The target was the head-to-tail stopper from Bifidobacterium, possibly a single domain of it.

Target sequence: MERIDVYRGEATEDEDGNRVQGPLELVASFDGLVAPVSTPETPSESSSGVVVDHAVYIRGDEPTGILDTDVIGVRGRRVPVDGVPAVWRDVHGRHVGDVVTVKLREG

Starting minibinder sequence: SEYTERDRRKIRVAIRRARELIREYRGDPEKREIVENLRISLRVLREALRRKIPFEQALFLIAAQQLREVGKMYTVDPKEVEREADAQ

Computed backbone of the complex, before any changes:
């Protein structure tokens, strides 16, 4: 299990009306499992900084509330959520956990 | 990453519960996706038992495999599995 921090910035607009994210604030922390979900094309060259998708699994009775615009603190890094968080359910539709994908440098 | 006797019990309970649900649901066309997810769960849980993968990590592997193969994640209730395993 690893510590997972969630950072979020308030949506705001710049002087031209473009959407920008305000300063990041810590909004939640969880314990989660982190593992790669794909094999790099050249895994023997991991020292070259290959970026690999990683799944962050957070089990719990309640949804984490993690948004696809959030930033994840994991392994001393701050990385944006990649894609849309997925929900893991039991056979009765009850929440088991959330799965969040991030891109991390492997190697 | 330590594999314990408690992990073995939880995995065995999860396997039994998954098999029971598959048997109950396999004749129901509305449950076809859930059955497909349960068959993936069973495959991963059996591998976890053979390779002595801790239960919590096995749950993660199930979710990851279900997402890759089916695009949705359904499994046995981990809390019910843990409660039953601890009662043994």

All structures and effects described here were computed, and none was measured by experiment.

The first step was F60A/K72D. The binder's Phe60, on helix 3, lay against target Leu33, Ala35, Ala55 and Tyr57, while loop residue Lys72 had no stable partner. The variant was predicted to bind much more tightly and became the current lead. Ala60 retained Leu33 and Tyr57, Asp72 remained unengaged, and binder Tyr25, Ile62 and Thr75 gained contacts with target Val91, Trp88 and Val96, respectively. Removing the ring may have let the helix settle better, although the swaps were not tested separately.

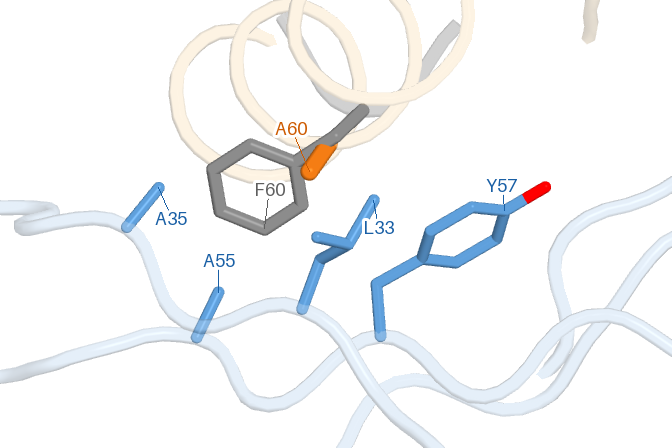
F60A is shown with target Leu33, Ala35, Ala55 and Tyr57, with the old side chain gray, the new one orange and target residues blue. Throughout, dashed lines are the polar contacts of just the one model drawn; only those that persist from model to model count as bonds in the text.

Q66L/L67Y altered helix 3, where Gln66 hydrogen-bonded to target Trp88 and Leu67 grazed target Val37, Ala55, Val99 and Thr101. The predicted effect was negative. Leu66 found no lasting partner, Tyr67 rested on Thr101, and binder Asp77 lost its salt bridge to target Arg94. The missing hydrogen bond or a poorly fitting tyrosine could have been responsible.

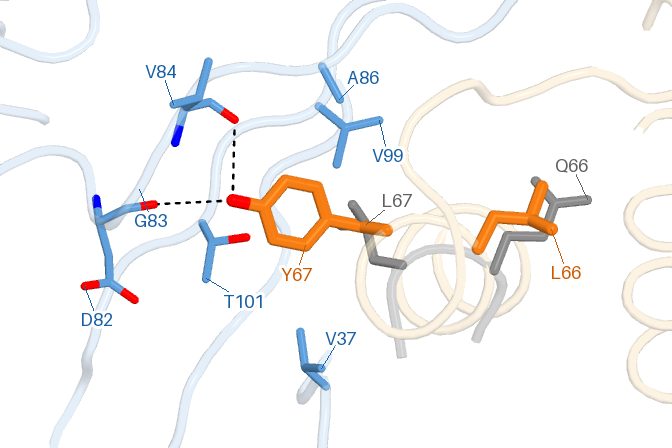
Q66L/L67Y is shown with nearby target residues, including Val37, Ala86, Val99 and Thr101.

In I34F/L61N, the replaced residues were Ile34 on helix 2, which contacted target Val91, and Leu61 on helix 3, which only brushed target Ala35. This design was predicted to bind far more weakly. Both new side chains kept the same partners, but binder Leu38 lost Val91 and binder Met73 lost target Ala86. The phenylalanine may have disturbed the fit around Val91, and asparagine is also less suited to a helix than leucine.

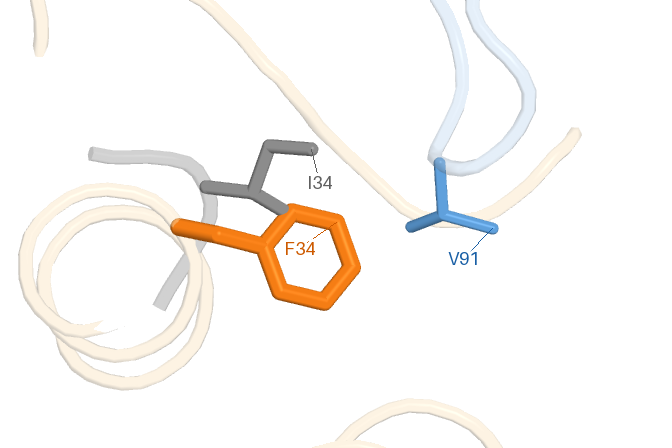
I34F is shown beside target Val91.

The next step, E56D/L61Y/A63I/A64L, fell entirely on helix 3. Glu56 touched target Met1 and Leu33 and formed a salt bridge with Arg59, and Ala63 sat on target Trp88. Leu61 lay near target Ala35, and Ala64 near Ala35, Pro36, Val37 and Ala55. The combination was expected to hurt substantially. Asp56 kept only the salt bridge, and Tyr61 added nothing. Ile63 extended to target Tyr57 and Val99, and Leu64 pressed on Val37 and Ala55, while binder Arg68 lost Val37. Larger side chains in place of the alanines plausibly crowded the helix against the target's strands.

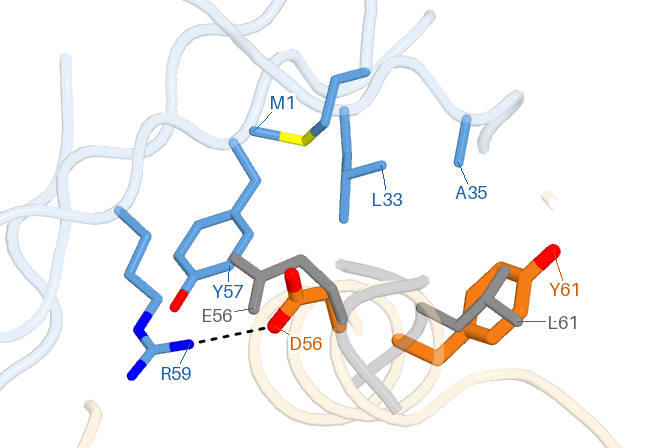
E56D and L61Y are shown with target Met1, Leu33, Ala35, Tyr57 and Arg59.

Y74F/D77L changed the loop after helix 3. Tyr74 leaned on target Arg89, and Asp77 paired with target Arg94 while lying close to the like-charged Asp90. Weaker binding was predicted. Phe74 and Leu77 made only glancing contacts, the salt bridge disappeared, and binder Met73 lost its backbone hydrogen bond to Arg89. Any relief of charge repulsion was apparently outweighed by looser attachment of the loop.

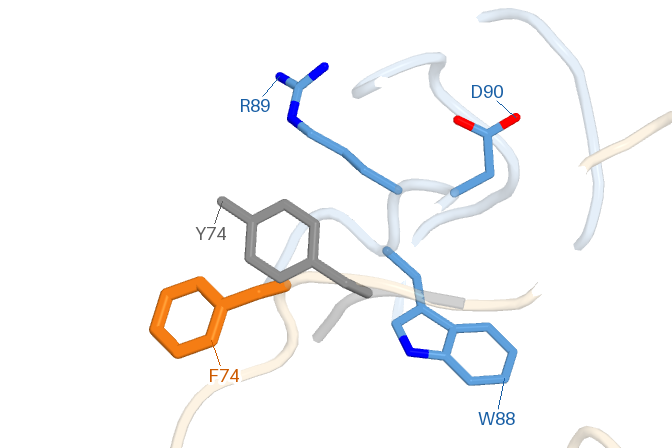
Y74F is shown with target Trp88, Arg89 and Asp90.

L21V/E56I/I62L/T75S was spread across the binder. Leu21 on helix 1 touched target Val91, Glu56 met target Met1, Leu33 and Arg59, and Ile62 lay on target Trp88. Thr75 contacted target Trp88 and Val96 and made backbone hydrogen bonds to Arg89 and Val91. These swaps were expected to help and were carried forward. Val21 and Leu62 kept their partners, Ile56 retained only Leu33, and Ser75 gave up Val96 but preserved the backbone bonds. Binder Leu59, Ala63 and Gln66 gained packing against target Tyr57, Val99 and Trp88, respectively, though other contacts lapsed. Helix 3 may have seated better, but no single swap could be credited.

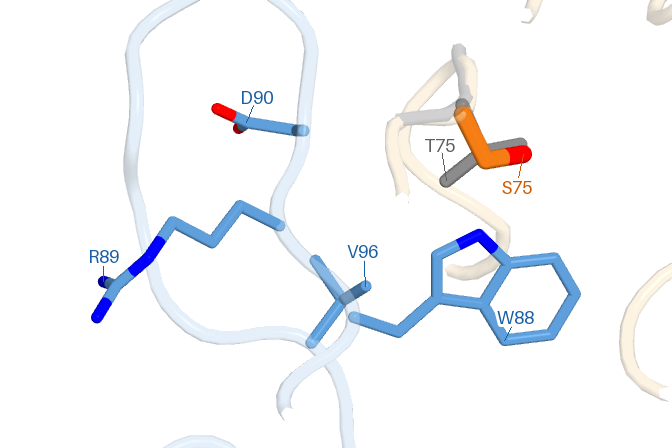
T75S is shown with target Trp88, Arg89, Asp90 and Val96.

I56E/Q66L revisited two positions. Ile56 rested on target Leu33, and Gln66 both touched and hydrogen-bonded to target Trp88. The variant was predicted to bind more tightly and took over as the current lead. Glu56 restored the salt bridge to target Arg59 without losing Leu33, a likely source of the gain. Leu66 now lay against Trp88, suggesting that the earlier setback with Q66L arose from Tyr67 or from different surroundings.

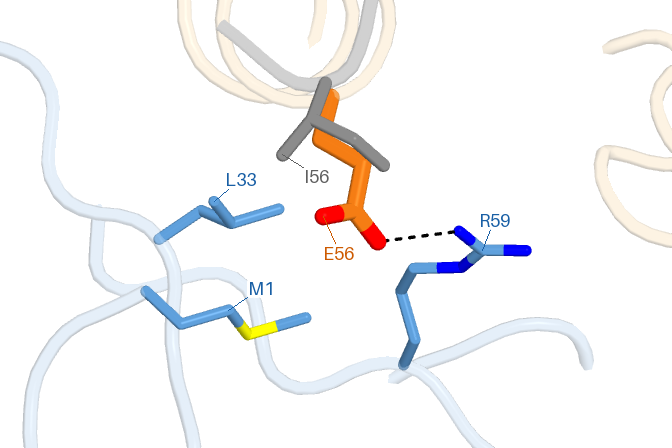
I56E is shown with target Met1, Leu33 and Arg59.

Y25D/E82D replaced Tyr25 on helix 1, which skimmed target Val91 and His92, and Glu82 on helix 4, which formed a salt bridge with target Arg59. The predicted effect was strongly negative. Asp25 had no persistent contact, Asp82 kept the salt bridge, and binder Tyr74 lost its backbone hydrogen bond to target Trp88. These modest changes did not explain the size of the loss, though aspartate's low helix propensity may have contributed.

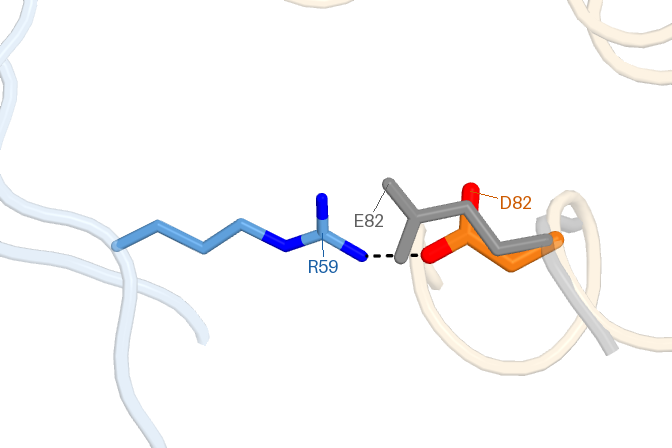
E82D is shown beside target Arg59.

A63F/K79W introduced aromatic side chains. Ala63 had been nestled against target Trp88 and Val99, and Lys79 on helix 4 had paired with target Asp61. The design was predicted to bind much more weakly. Phe63 contacted target Tyr57 and Trp88, while Trp79 traded the salt bridge for packing on target Arg59. Binder Leu62 and Leu66 came off Trp88, and Leu67 off target Ala55. As with isoleucine earlier, bulk at position 63 probably wedged the helix away.

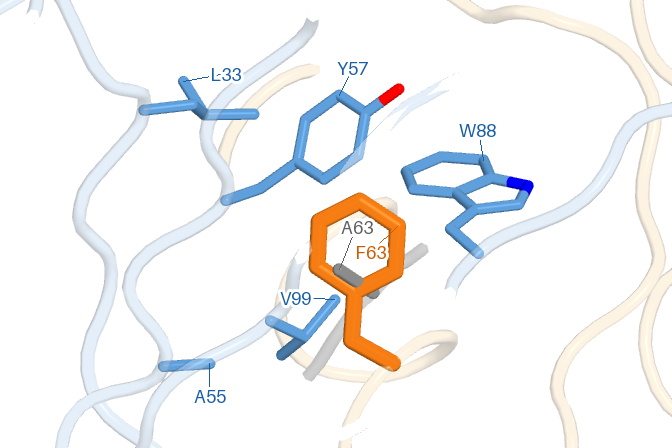
A63F is shown with target Leu33, Ala55, Tyr57, Trp88 and Val99.

A60V/L61M followed, at sites where Ala60 touched target Leu33 and Leu61 had marginal contact with target Ala35. The pair was expected to hurt. Val60 reached further, adding target Val34, Ala35 and Tyr57, but Met61 had no regular partner and binder Leu67 lost target Ala55. Extra contact at position 60 thus brought no evident benefit, consistent with a preference for a small side chain.

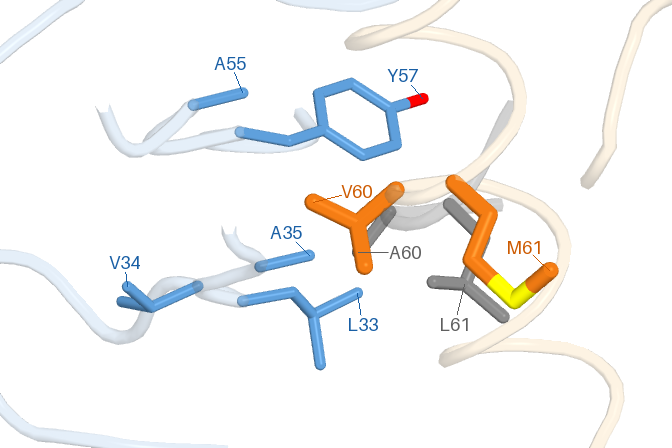
A60V/L61M is shown with target Leu33, Val34, Ala35, Ala55 and Tyr57.

In I34Y/A60T/S75L/D77H, the outgoing Ile34 and Ala60 contacted target Val91 and Leu33, respectively. Ser75 lay on target Trp88 with backbone bonds to Arg89 and Val91, and Asp77 sat near target Asp90. Far weaker binding was predicted. Tyr34 and His77 hydrogen-bonded to the target backbone at Val91 and His95, respectively, and Thr60 added target Val34 and Ala35. However, Leu75 lacked the backbone bond to Val91, binder Leu38 left Val91, and binder Leu62 and Leu66 left Trp88. The larger residues seemed to gain their contacts at the expense of established ones.

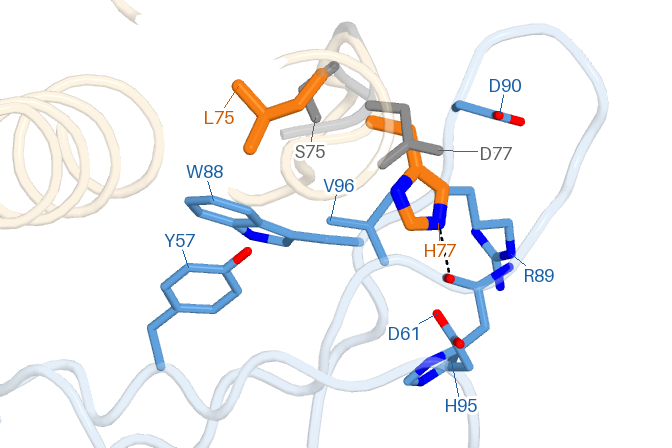
S75L and D77H are shown with nearby target residues, including Trp88, Arg89, Asp90, His95 and Val96.

A64L/R68E involved two helix 3 residues that both rested on target Val37. The predicted effect was large and negative. No reliable binding pose emerged, so new contacts could not be assigned. Leu64 had now appeared in two much poorer designs, suggesting limited room there, although the charge reversal at position 68 could also have mattered.

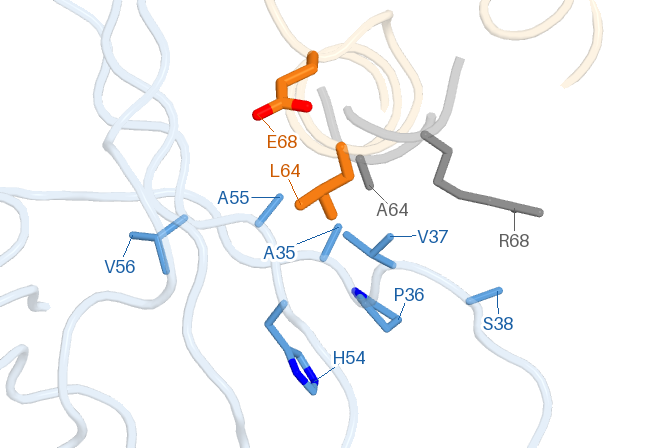
A64L/R68E is overlaid on the earlier design's pose, with target residues including Ala35, Pro36, Val37 and Ala55.

A60M/S75L replaced Ala60, next to target Leu33, and Ser75, which touched target Trp88 and bonded to the backbone of Arg89 and Val91. This step was expected to hurt considerably. Met60 added target Ala35, and Leu75 added target Val96 with its backbone bonds intact. Yet binder Leu67 lost target Ala55, and binder Tyr74 lost its backbone bond to Trp88. Excess size at either position may have displaced neighboring residues.

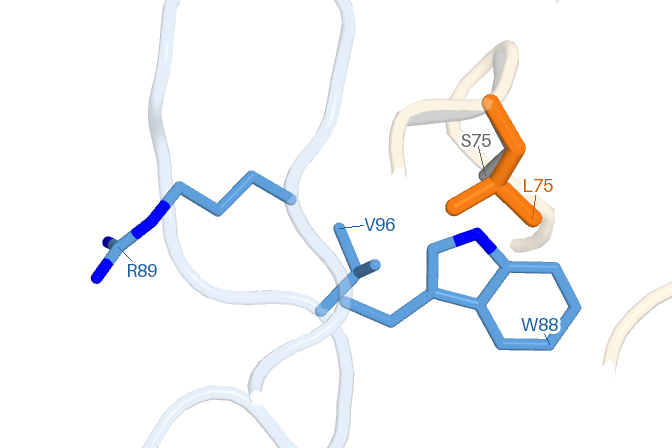
S75L is shown with target Trp88, Arg89 and Val96.

L66S/S75T changed two residues that flanked target Trp88, with Ser75 also bonded to the target backbone. Predicted binding was essentially unchanged, and the current lead was retained. Ser66 hydrogen-bonded to Trp88 instead of packing on it, and Thr75 kept the backbone bond to target Arg89 but not to Val91. Binder Asp72 and Met73 formed new hydrogen bonds to the backbone of target Val87, while Met73 lost target Val99. Gains and losses appeared to balance.

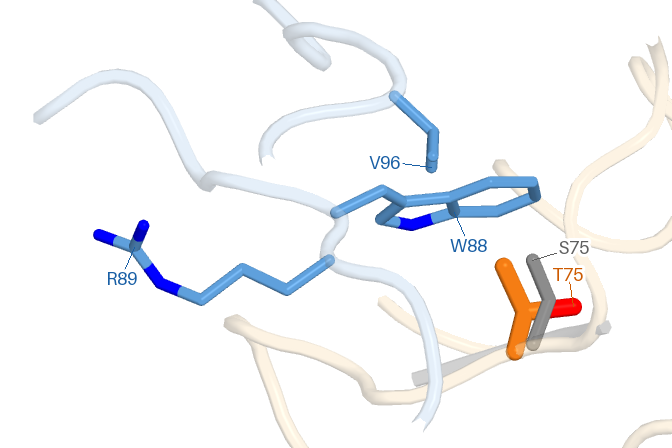
S75T is shown with target Trp88, Arg89 and Val96.

I34T/E82K acted on Ile34, in contact with target Val91, and Glu82, the salt-bridge partner of target Arg59. The variant was predicted to bind far more weakly, and it could not be placed on the target with confidence. Lysine would be expected to repel Arg59, and threonine offers Val91 less nonpolar surface, so either swap could have been responsible.

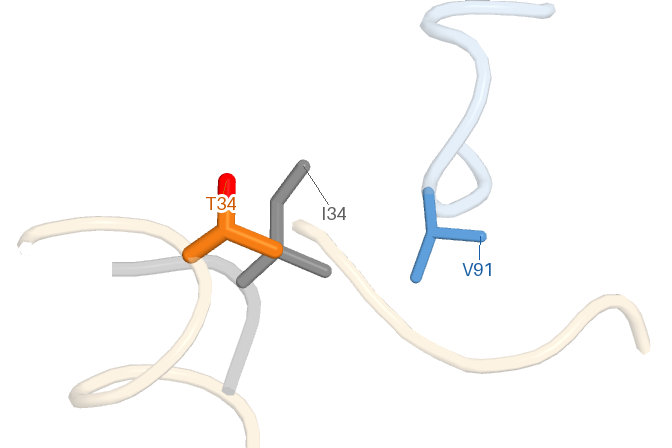
I34T is shown beside target Val91.

L38Y/P78H replaced Leu38 on helix 2, which touched target Val91, and Pro78 at the start of helix 4, which lay against target Arg59 and Val96. The predicted effect was markedly negative. Tyr38 still contacted Val91 and hydrogen-bonded to its backbone, while His78 bonded to target Tyr57 and touched Trp88 and Val96. Binder Ser75, however, lost its backbone bond to Val91. The added bulk, or the loss of proline's rigidity, may have shifted the adjoining loop.

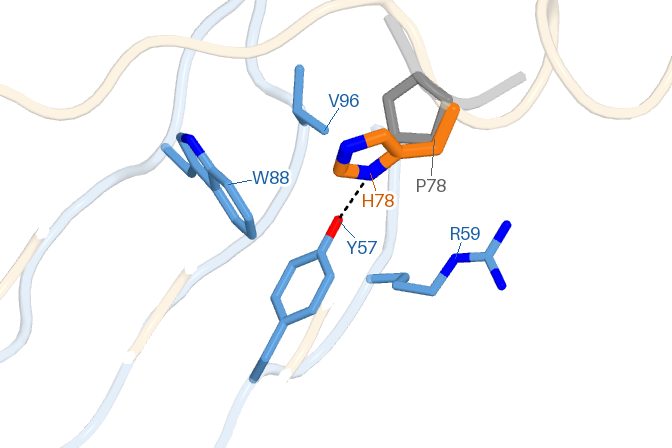
P78H is shown with target Tyr57, Arg59, Trp88 and Val96.

The best design overall was the one produced by I56E/Q66L. It differed from the start by L21V/F60A/I62L/Q66L/K72D/T75S and was predicted to bind much more tightly, with a confidently modelled interface.

Final sequence: SEYTERDRRKIRVAIRRAREVIREYRGDPEKREIVENLRISLRVLREALRRKIPFEQALALLAAQLLREVGDMYSVDPKEVEREADAQ

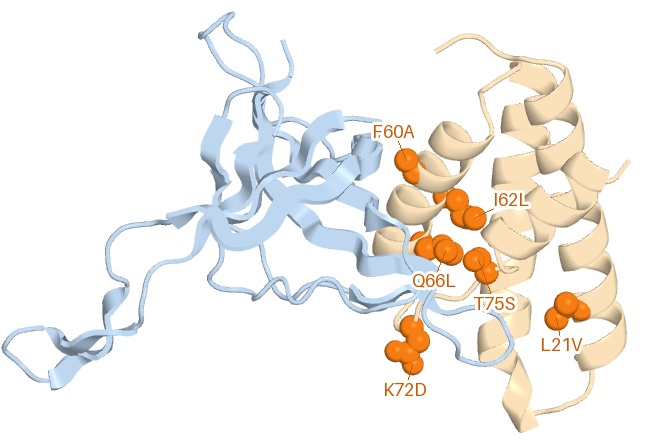
The final complex is shown with the target pale blue, the binder pale orange and the side chains that differ from the start as orange spheres.

Taken together, the predictions favored a helix lying close against the target's strands, with alanine at binder positions 60, 63 and 64 facing target Leu33, Trp88, Val99 and Val37. Leucines at binder positions 59, 62, 66 and 67 covered target Tyr57, Trp88, Ala55 and Val99, although position 66 also tolerated a polar partner for Trp88. Target Val91 was best served by the aliphatic binder residues Val21, Ile34 and Leu38. The binder loop from Met73 to Ser75 made backbone hydrogen bonds to target Trp88, Arg89 and Val91, with serine or threonine suiting position 75, and binder Pro78 rested on target Arg59 and Val96. Complementary charges completed the interface, with binder Glu56 and Glu82 at target Arg59 and binder Lys79 at target Asp61.

Because every step combined swaps, these preferences remained inferences. The predictions disfavored designs that enlarged the three alanines, placed aromatics at binder positions 34 or 38, put leucine at 75, or removed the charge pairing at 79 or 82. Added bulk often created new contacts while weakening predicted binding, so a close fit appeared to matter more than additional contact.